The starting design is a 116-residue nanobody modelled against a DUF4844 domain-containing protein from the Acinetobacter calcoaceticus/baumannii complex. It sits on a largely helical surface where acidic side chains border hydrophobic patches.

Target sequence: MCIRDRLYTGVQNSALRMSLNQKVADAAQAFIALYQQKNEPTKAELLQVLAHGIGQIDPDTLDTEDREQVATTFESFLDIVGLESSEGILNKWVYGEEIGKLLEQDKH

Starting nanobody: EVQLVESGGGLVQAGGSLGLSCSASGLTSPPVIMGWYRQAPGKQREFVARILKFGDKDYADTVKGRFTISRDNAKNTVYLQMNSLKPEDTAVYYCSSILRSGNQYWGQGTLVTVSS

Folding the sequences together gives this model.
Amino acid sequence: MCIRDRLYTGVQNSALRMSLNQKVADAAQAFIALYQQKNEPTKAELLQVLAHGIGQIDPDTLDTEDREQVATTFESFLDIVGLESSEGILNKWVYGEEIGKLLEQDKH
Amino acid sequence: EVQLVESGGGLVQAGGSLGLSCSASGLTSPPVIMGWYRQAPGKQREFVARILKFGDKDYADTVKGRFTISRDNAKNTVYLQMNSLKPEDTAVYYCSSILRSGNQYWGQGTLVTVSS
């Protein structure tokens, strides 16, 4: 299955959706390029590609529902490359510092 | 109104396996955190596992390696697969959800009994 087939479809604004789909495609290409260089990229290398790719999207240009949809699209890359977790990258990008407050609440 | 409903509890022999599920209804979007807690008779409720919307998981040390949490965000459902069960896992298991607002909701619990 090709990583490029994971296009983002969530945002209703046509121009914004096209810009986001290009950035998703760029991230997919970055994963492809890594595998062309190495047969077995490390977890750290894969997470660095993920972090760089989603980091090209300014979360402040999106409302929370749109950020969640972007993150869902990027989460599919984890499944493709065989990672169980983004180790906080996606949750922090979507929710920012609020994720830490929610986690402290859940320490009971 | 937000409601959490657990299912899957029951009686199982030590060494066995049991899967729990919890469906959340009344939500406009999936919770940021879903999790499982348990309470044995005469003891305080304790954390078992949690999973964030985008896949990050935490487990209590006492269940790590034996229990697996997962979630289906489209169904607002969280699962707990419990393997290699021990009598000390006997408890009422509670589902929990924390929304982005910080509001937290609990289910009524499902009883898991592990016999020796």
């Amino acid at each position: 299955m090709c990583i490029r087939d994971r296009l983002y479809t969530g945002v209703q604004n046509s121009a914004l959706r096209m810009s986001l789909n290009q950035k998703v495609a760029d991230a997919a290409q970055a994963f492809i390029a890594l595998y062309q260089q190495k047969n077995e990229p490390t977890k750290a290398e894969l997470l660095q590609v993920l972090a760089h790719g989603i980091g090209q999207i300014d979360p402040d240009t999106l409302d929370t529902e749109d950020r969640e949809q972007v993150a869902t699209t990027f989460e599919s890359f984890l499944d493709i490359v065989g990672l169980e977790s983004s180790e906080g990258i996606l949750n922090k990008w979507v929710y920012g510092e609020e994720i830490g407050k929610l986690l402290e609440q859940d320490k009971h | 109104e937000v409601q959490l409903v657990e299912s899957g509890g029951g009686l199982v022999q030590a060494g066995g396996s049991l899967g729990l599920s919890c469906s959340a209804s009344g939500l406009t979007s999936p919770p940021v955190i879903m999790g499982w807690y348990r309470q044995a008779p005469g003891k305080q409720r304790e954390f078992v596992a949690r999973i964030l919307k985008f896949g990050d998981k935490d487990y209590a040390d006492t269940v790590k390696g034996r229990f697996t949490i997962s979630r289906d965000n489209a169904k607002n459902t969280v699962y707990l697969q419990m393997n290699s069960l021990k009598p000390e896992d006997t408890a009422v298991y509670y589902c929990s959800s924390i929304l982005r607002s910080g509001n937290q909701y609990w289910g009524q619990g499902t009883l898991v009994t592990v016999s020796s």

Numbering is sequential along each chain, not by an antibody scheme. From CDR2, F54 settles among the target's helices, K53 pairs with target E68, and D56 hydrogen bonds to a target loop. V32 and I33 of CDR1 cover target L102, while the nanobody's Y37 and R50 converge on target D106. CDR3 reaches target T64 and Q105. All structures and binding effects described here are computed, not measured. The starting design serves as the current lead until a replacement improves on it.

## Step 1: R50F

R50 in CDR2 forms a salt bridge with target D106 and hydrogen bonds to the backbone of target L103. Replacing it with phenylalanine is predicted to be damaging. The ring rests against L103 but can make neither polar interaction, and the hydrophobic contact apparently does not cover that loss.

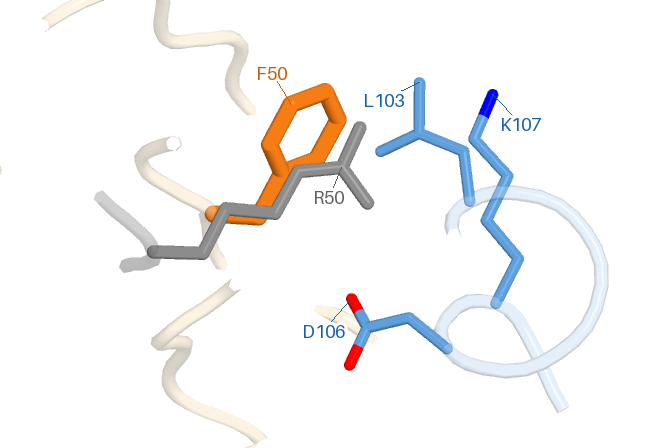
R50F beside target L103, D106 and K107, with the old side chain gray, the new one orange and target residues blue. The close-ups each come from a single predicted structure, whose polar contacts are dashed; only those that persist from model to model count as bonds in the text.

## Step 2: R50I

The same arginine, with its links to target L103 and D106, becomes isoleucine. This too is predicted to be damaging. I50 only grazes those residues. With aromatic and aliphatic side chains both falling short, the likely requirement is a positive group that reaches D106.

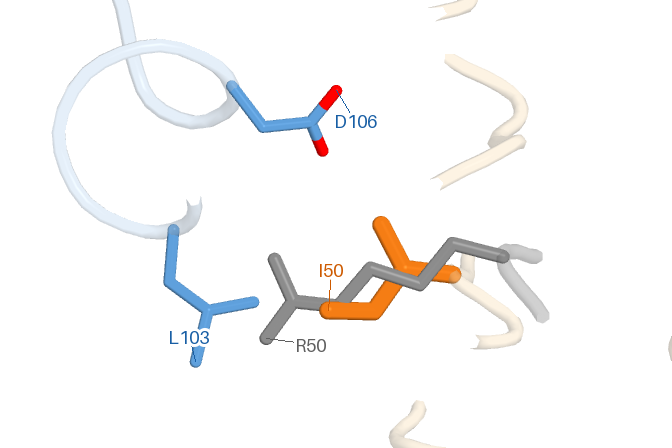
R50I with target L103 and D106.

## Step 3: I98L

In CDR3, I98 lies against target Q105 and D106. Leucine here is predicted to be tolerated, without improving on the current lead. It keeps both contacts and adds target L102, while the nanobody's Q104 gains a hydrogen bond to D106. The site seems indifferent to where the side chain branches.

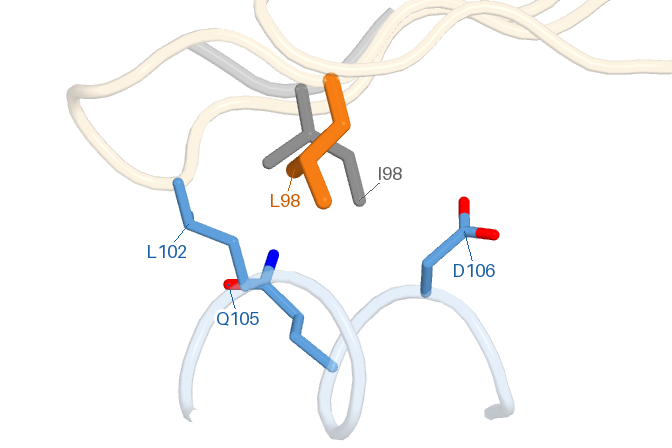
I98L with target L102, Q105 and D106.

## Step 4: R100K

R100 of CDR3 hydrogen bonds to target T64 and leans on T64 and Y95, close to the like charge of target R67. Lysine is predicted to make little difference and is not kept. K100 retains only the packing against T64, which suggests that the arginine's hydrogen bond is worth little overall.

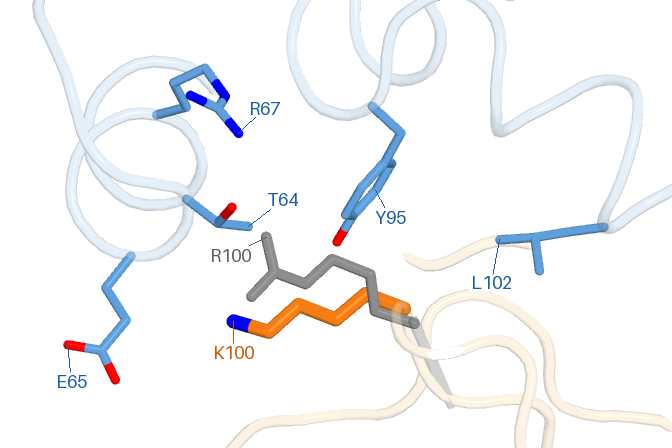
R100K with target T64, E65, R67, Y95 and L102.

## Step 5: D56S + S96K

The nanobody's D56 hydrogen bonds to target S85 and N91 and to the backbone of E87 and G88, whereas S96 in CDR3 has no consistent partner on the target. Together, the replacements are predicted to be severely damaging. The nanobody can no longer be placed reliably, so there are no new contacts to read. Losing the aspartate's network is a plausible cause, but this step cannot separate the two changes.

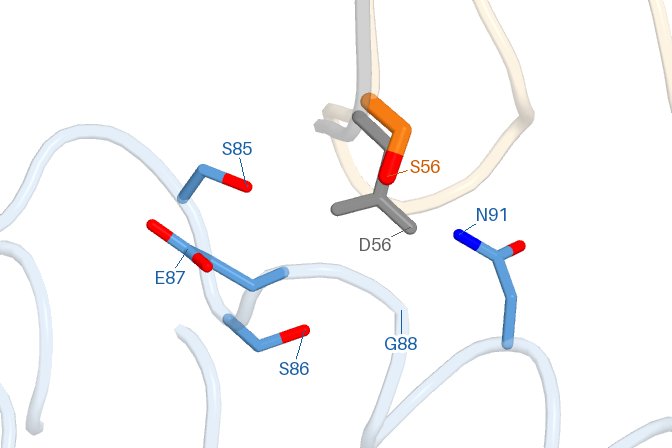
D56S with target S85, S86, E87, G88 and N91.

## Step 6: R50E + I98P

Glutamate replaces the arginine that holds target D106 and L103, and proline replaces the isoleucine lying on target Q105 and D106. The pair is predicted to be damaging. E50 puts a negative charge beside D106, and P98 keeps contact with D106 alone. Repulsion would fit the earlier results at position 50, although the proline may contribute.

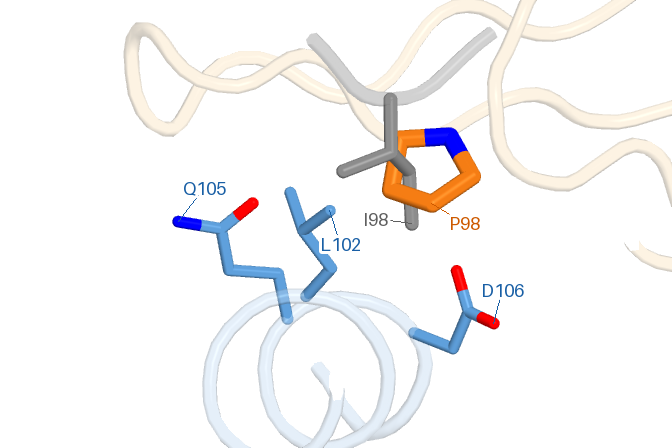
I98P with target L102, Q105 and D106.

## Step 7: L99P

L99 in CDR3 only brushes target L102. Proline is predicted to be tolerated, leaving the current lead unchanged. P99 makes the same glancing contact, so there is probably little to lose here, and the loop appears to accept a more restricted backbone.

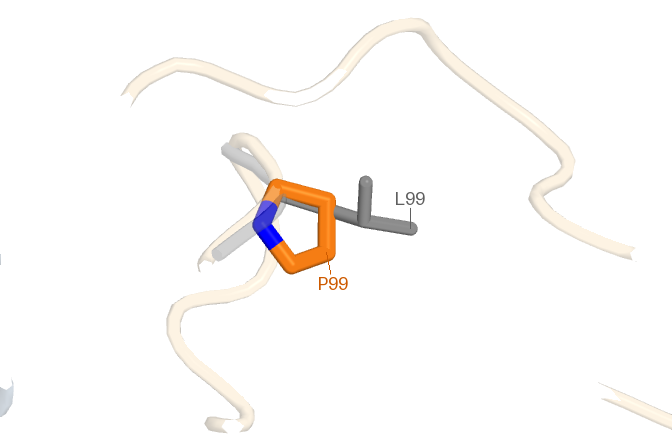
L99P, with no target residue near enough to be drawn.

## Step 8: S96D

The nanobody's S96, which makes no lasting contact with the target, becomes aspartate. The predicted effect is neutral, and serine stays. D96 comes near the like charge of target D106, and the contacts do not explain why this carries no evident cost.

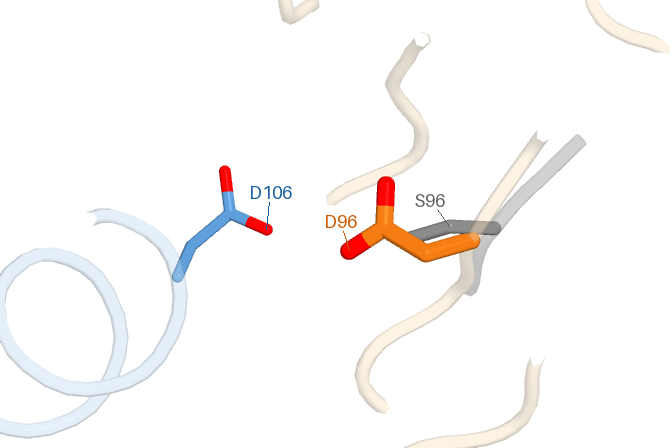
S96D with target D106.

## Step 9: D56S

Serine now replaces D56 with no accompanying change, removing the carboxylate that engages target S85, E87, G88 and N91. The replacement is predicted to be severely damaging. S56 merely skims those residues. A carboxylate can accept several hydrogen bonds at once, including from backbone amides, and a short hydroxyl probably cannot stand in for it. This loss alone could account for step 5.

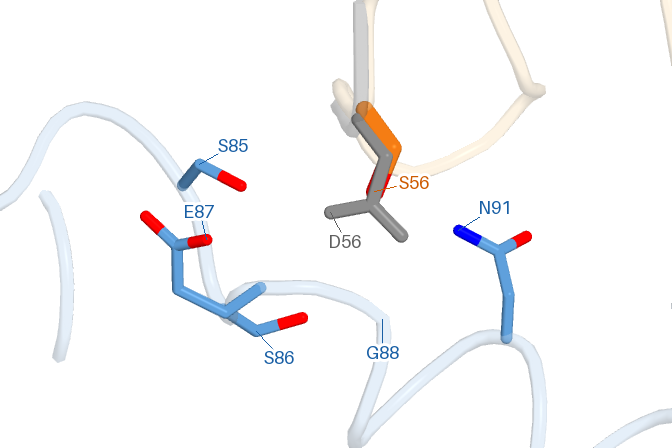
D56S beside the target's S85 to G88 loop and N91.

## Step 10: K53R

K53 in CDR2 lies along target E68 and forms a salt bridge with it. Arginine is predicted to be advantageous, and this design becomes the current lead. R53 preserves the salt bridge, while the backbone of neighbouring F54 gains a hydrogen bond to target N91. Since the charge is unchanged, the benefit may come from a better seating of the loop.

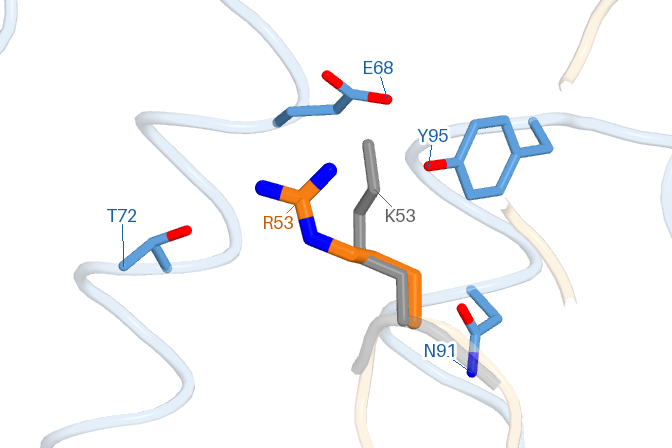
K53R with target E68, T72, N91 and Y95.

## Step 11: R100K

Lysine returns to position 100, where the arginine of the current lead simply rests on target T64. Again it is predicted to be tolerated, and it is not carried forward. K100 keeps T64 and adds a salt bridge to target E68. That glutamate already pairs with the nanobody's R53, so another positive partner may add little.

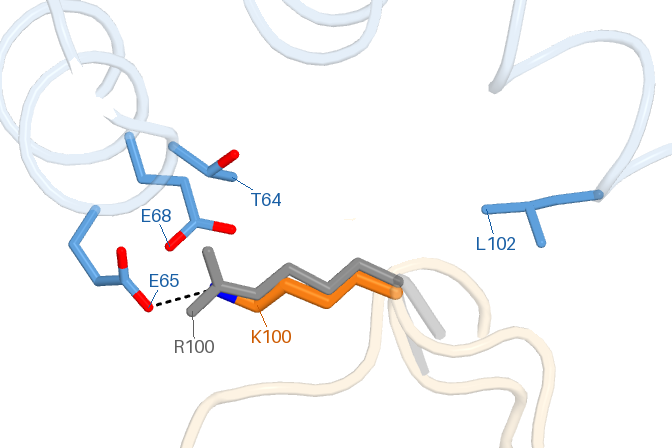
R100K with target T64, E65, E68 and L102.

## Step 12: G55R

With no side chain, G55 in CDR2 has only marginal contact with target E75, E84, S85 and N91. An arginine here is predicted to be advantageous and joins K53R in the current lead. R55 extends across target E75 and L78 and forms salt bridges with E75 and D79. The gain probably comes from reaching an acidic patch that glycine leaves unused.

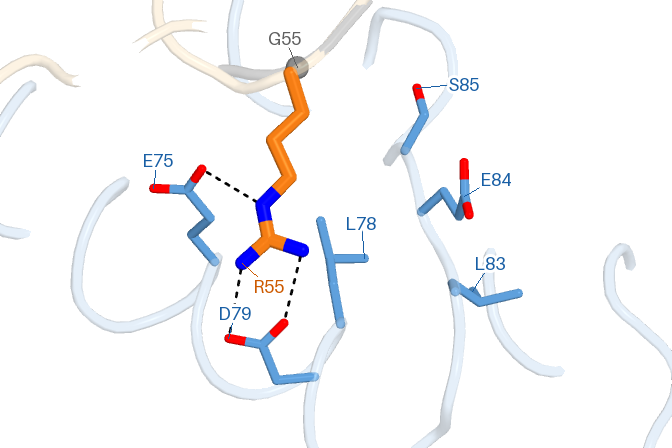
G55R with target E75, L78, D79, L83, E84 and S85.

## Step 13: D56R

This replacement reverses the charge of D56, which still hydrogen bonds to target S85, E87, G88 and N91. Severe damage to binding is predicted. R56 makes only faint contact with target S85, N91 and L103. Arginine is a bulky hydrogen bond donor, and this loop appears to need a compact acceptor, however acidic the surrounding surface is.

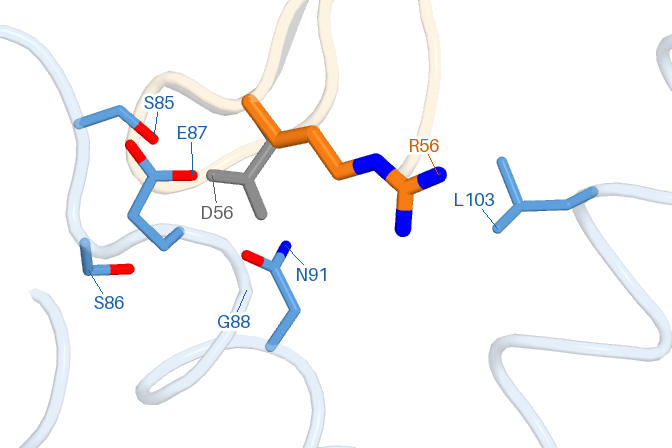
D56R with the target's S85 to G88 loop, N91 and L103.

## Step 14: F54P

The nanobody's F54 nestles among target E68, A71, L90, N91, V94 and Y95, with its backbone hydrogen bonded to N91. Proline is predicted to be severely damaging. No dependable model of the complex emerges, so the reason is conjecture: proline removes the aromatic ring, lacks a backbone amide hydrogen and may distort CDR2.

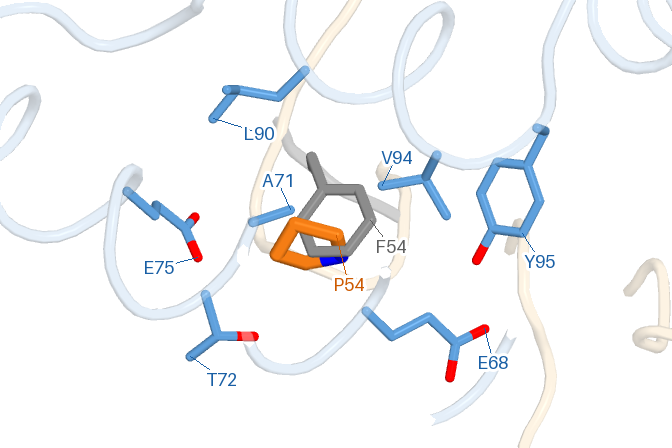
F54P with target E68, A71, T72, E75, L90, V94 and Y95.

## Step 15: R53Y + R100L

In the current lead, R53 and R100 both form salt bridges with target E68, and R100 also touches target T64. Changing them to tyrosine and leucine is predicted to be advantageous, and both are carried forward. Y53 and L100 each lie against target Y95, with L100 also reaching target E98. Elsewhere, framework F47 meets target H108, while the nanobody's R50 lets go of target L103. Packing around Y95 may be worth more than the charge pairs at E68, but neither replacement can be credited separately.

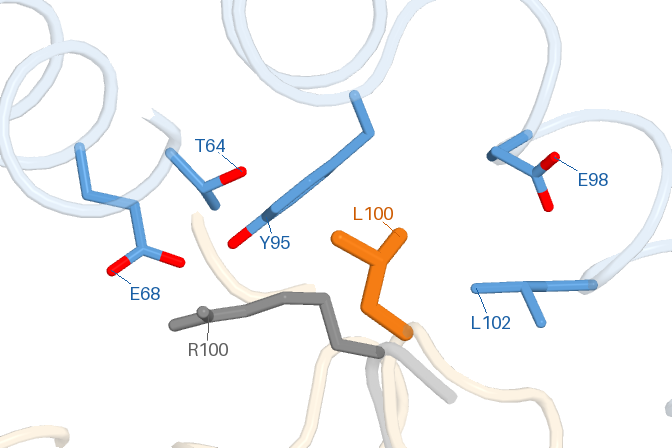
R100L with target T64, E68, Y95, E98 and L102.

## Step 16: R55L

R55 of the nanobody now lies against target E75 and S85 and bridges to E75 and D79. Exchanging it for leucine is predicted to be damaging. L55 is left with the same marginal contacts as the original glycine, supporting the idea that charge and reach matter here more than bulk.

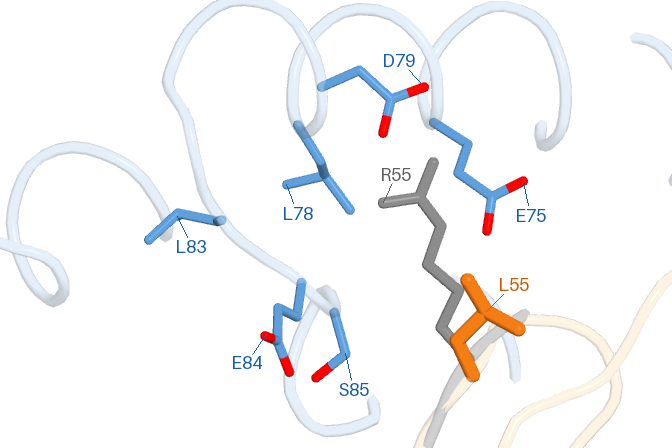
R55L with target E75, L78, D79, L83, E84 and S85.

## Step 17: D56H

Histidine takes the place of D56 and its hydrogen bonds to target S85, E87, G88 and N91. The prediction is for a severely damaging change. H56 retains just a light touch on N91. Although histidine can hydrogen bond, its larger, mostly neutral ring seems no better able than serine or arginine to mimic the carboxylate.

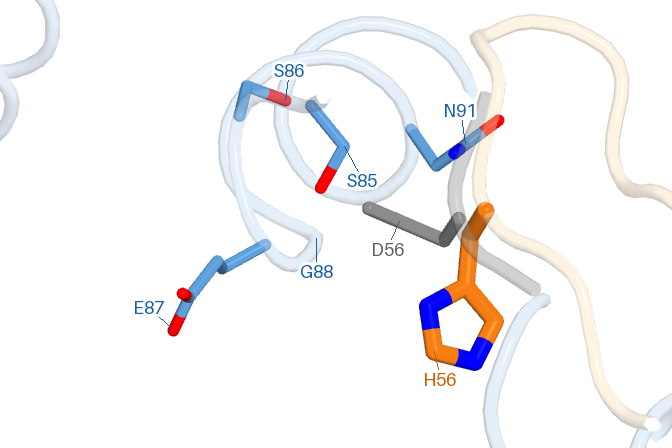
D56H with target S85, S86, E87, G88 and N91.

## The resulting design

The best design is the one from step 15, carrying K53Y + G55R + R100L relative to the start. It is predicted to bind far better than the starting nanobody, and its interface is modelled with confidence.

Final nanobody: EVQLVESGGGLVQAGGSLGLSCSASGLTSPPVIMGWYRQAPGKQREFVARILYFRDKDYADTVKGRFTISRDNAKNTVYLQMNSLKPEDTAVYYCSSILLSGNQYWGQGTLVTVSS

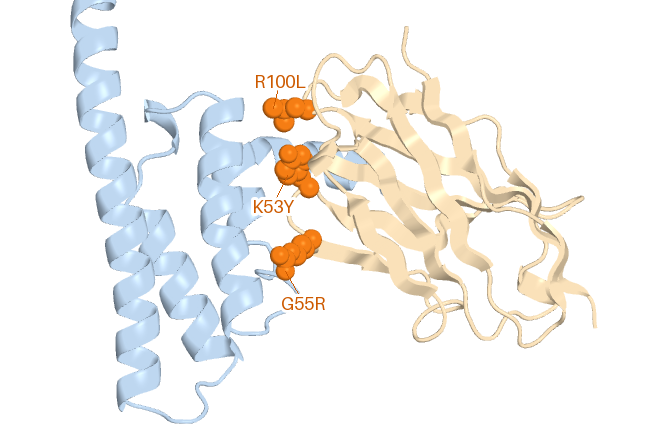
The whole final complex, with the target pale blue, the nanobody pale orange and the side chains that differ from the start as orange spheres.

## What this target wants

The predictions favor an interface built on CDR2. Aspartate at nanobody position 56 is the clearest preference, holding the target's S85 to G88 loop and N91. Phenylalanine at 54 fills the site by target L90, V94 and Y95, though proline is the only alternative examined. Long, positive side chains are favored at 55, facing target E75 and D79, and at 50, facing target D106.

Around target Y95, the predictions prefer tyrosine at 53 together with leucine at 100 over a pair of arginines, so an acidic neighbour such as E68 need not always be answered with a positive charge. Nanobody positions 96, 98 and 99 each accept the single replacement tried, without gain. The changes the predictions argue against are giving up the carboxylate at 56, putting proline at 54, and trading the arginine at 50 or 55 for a hydrophobic side chain.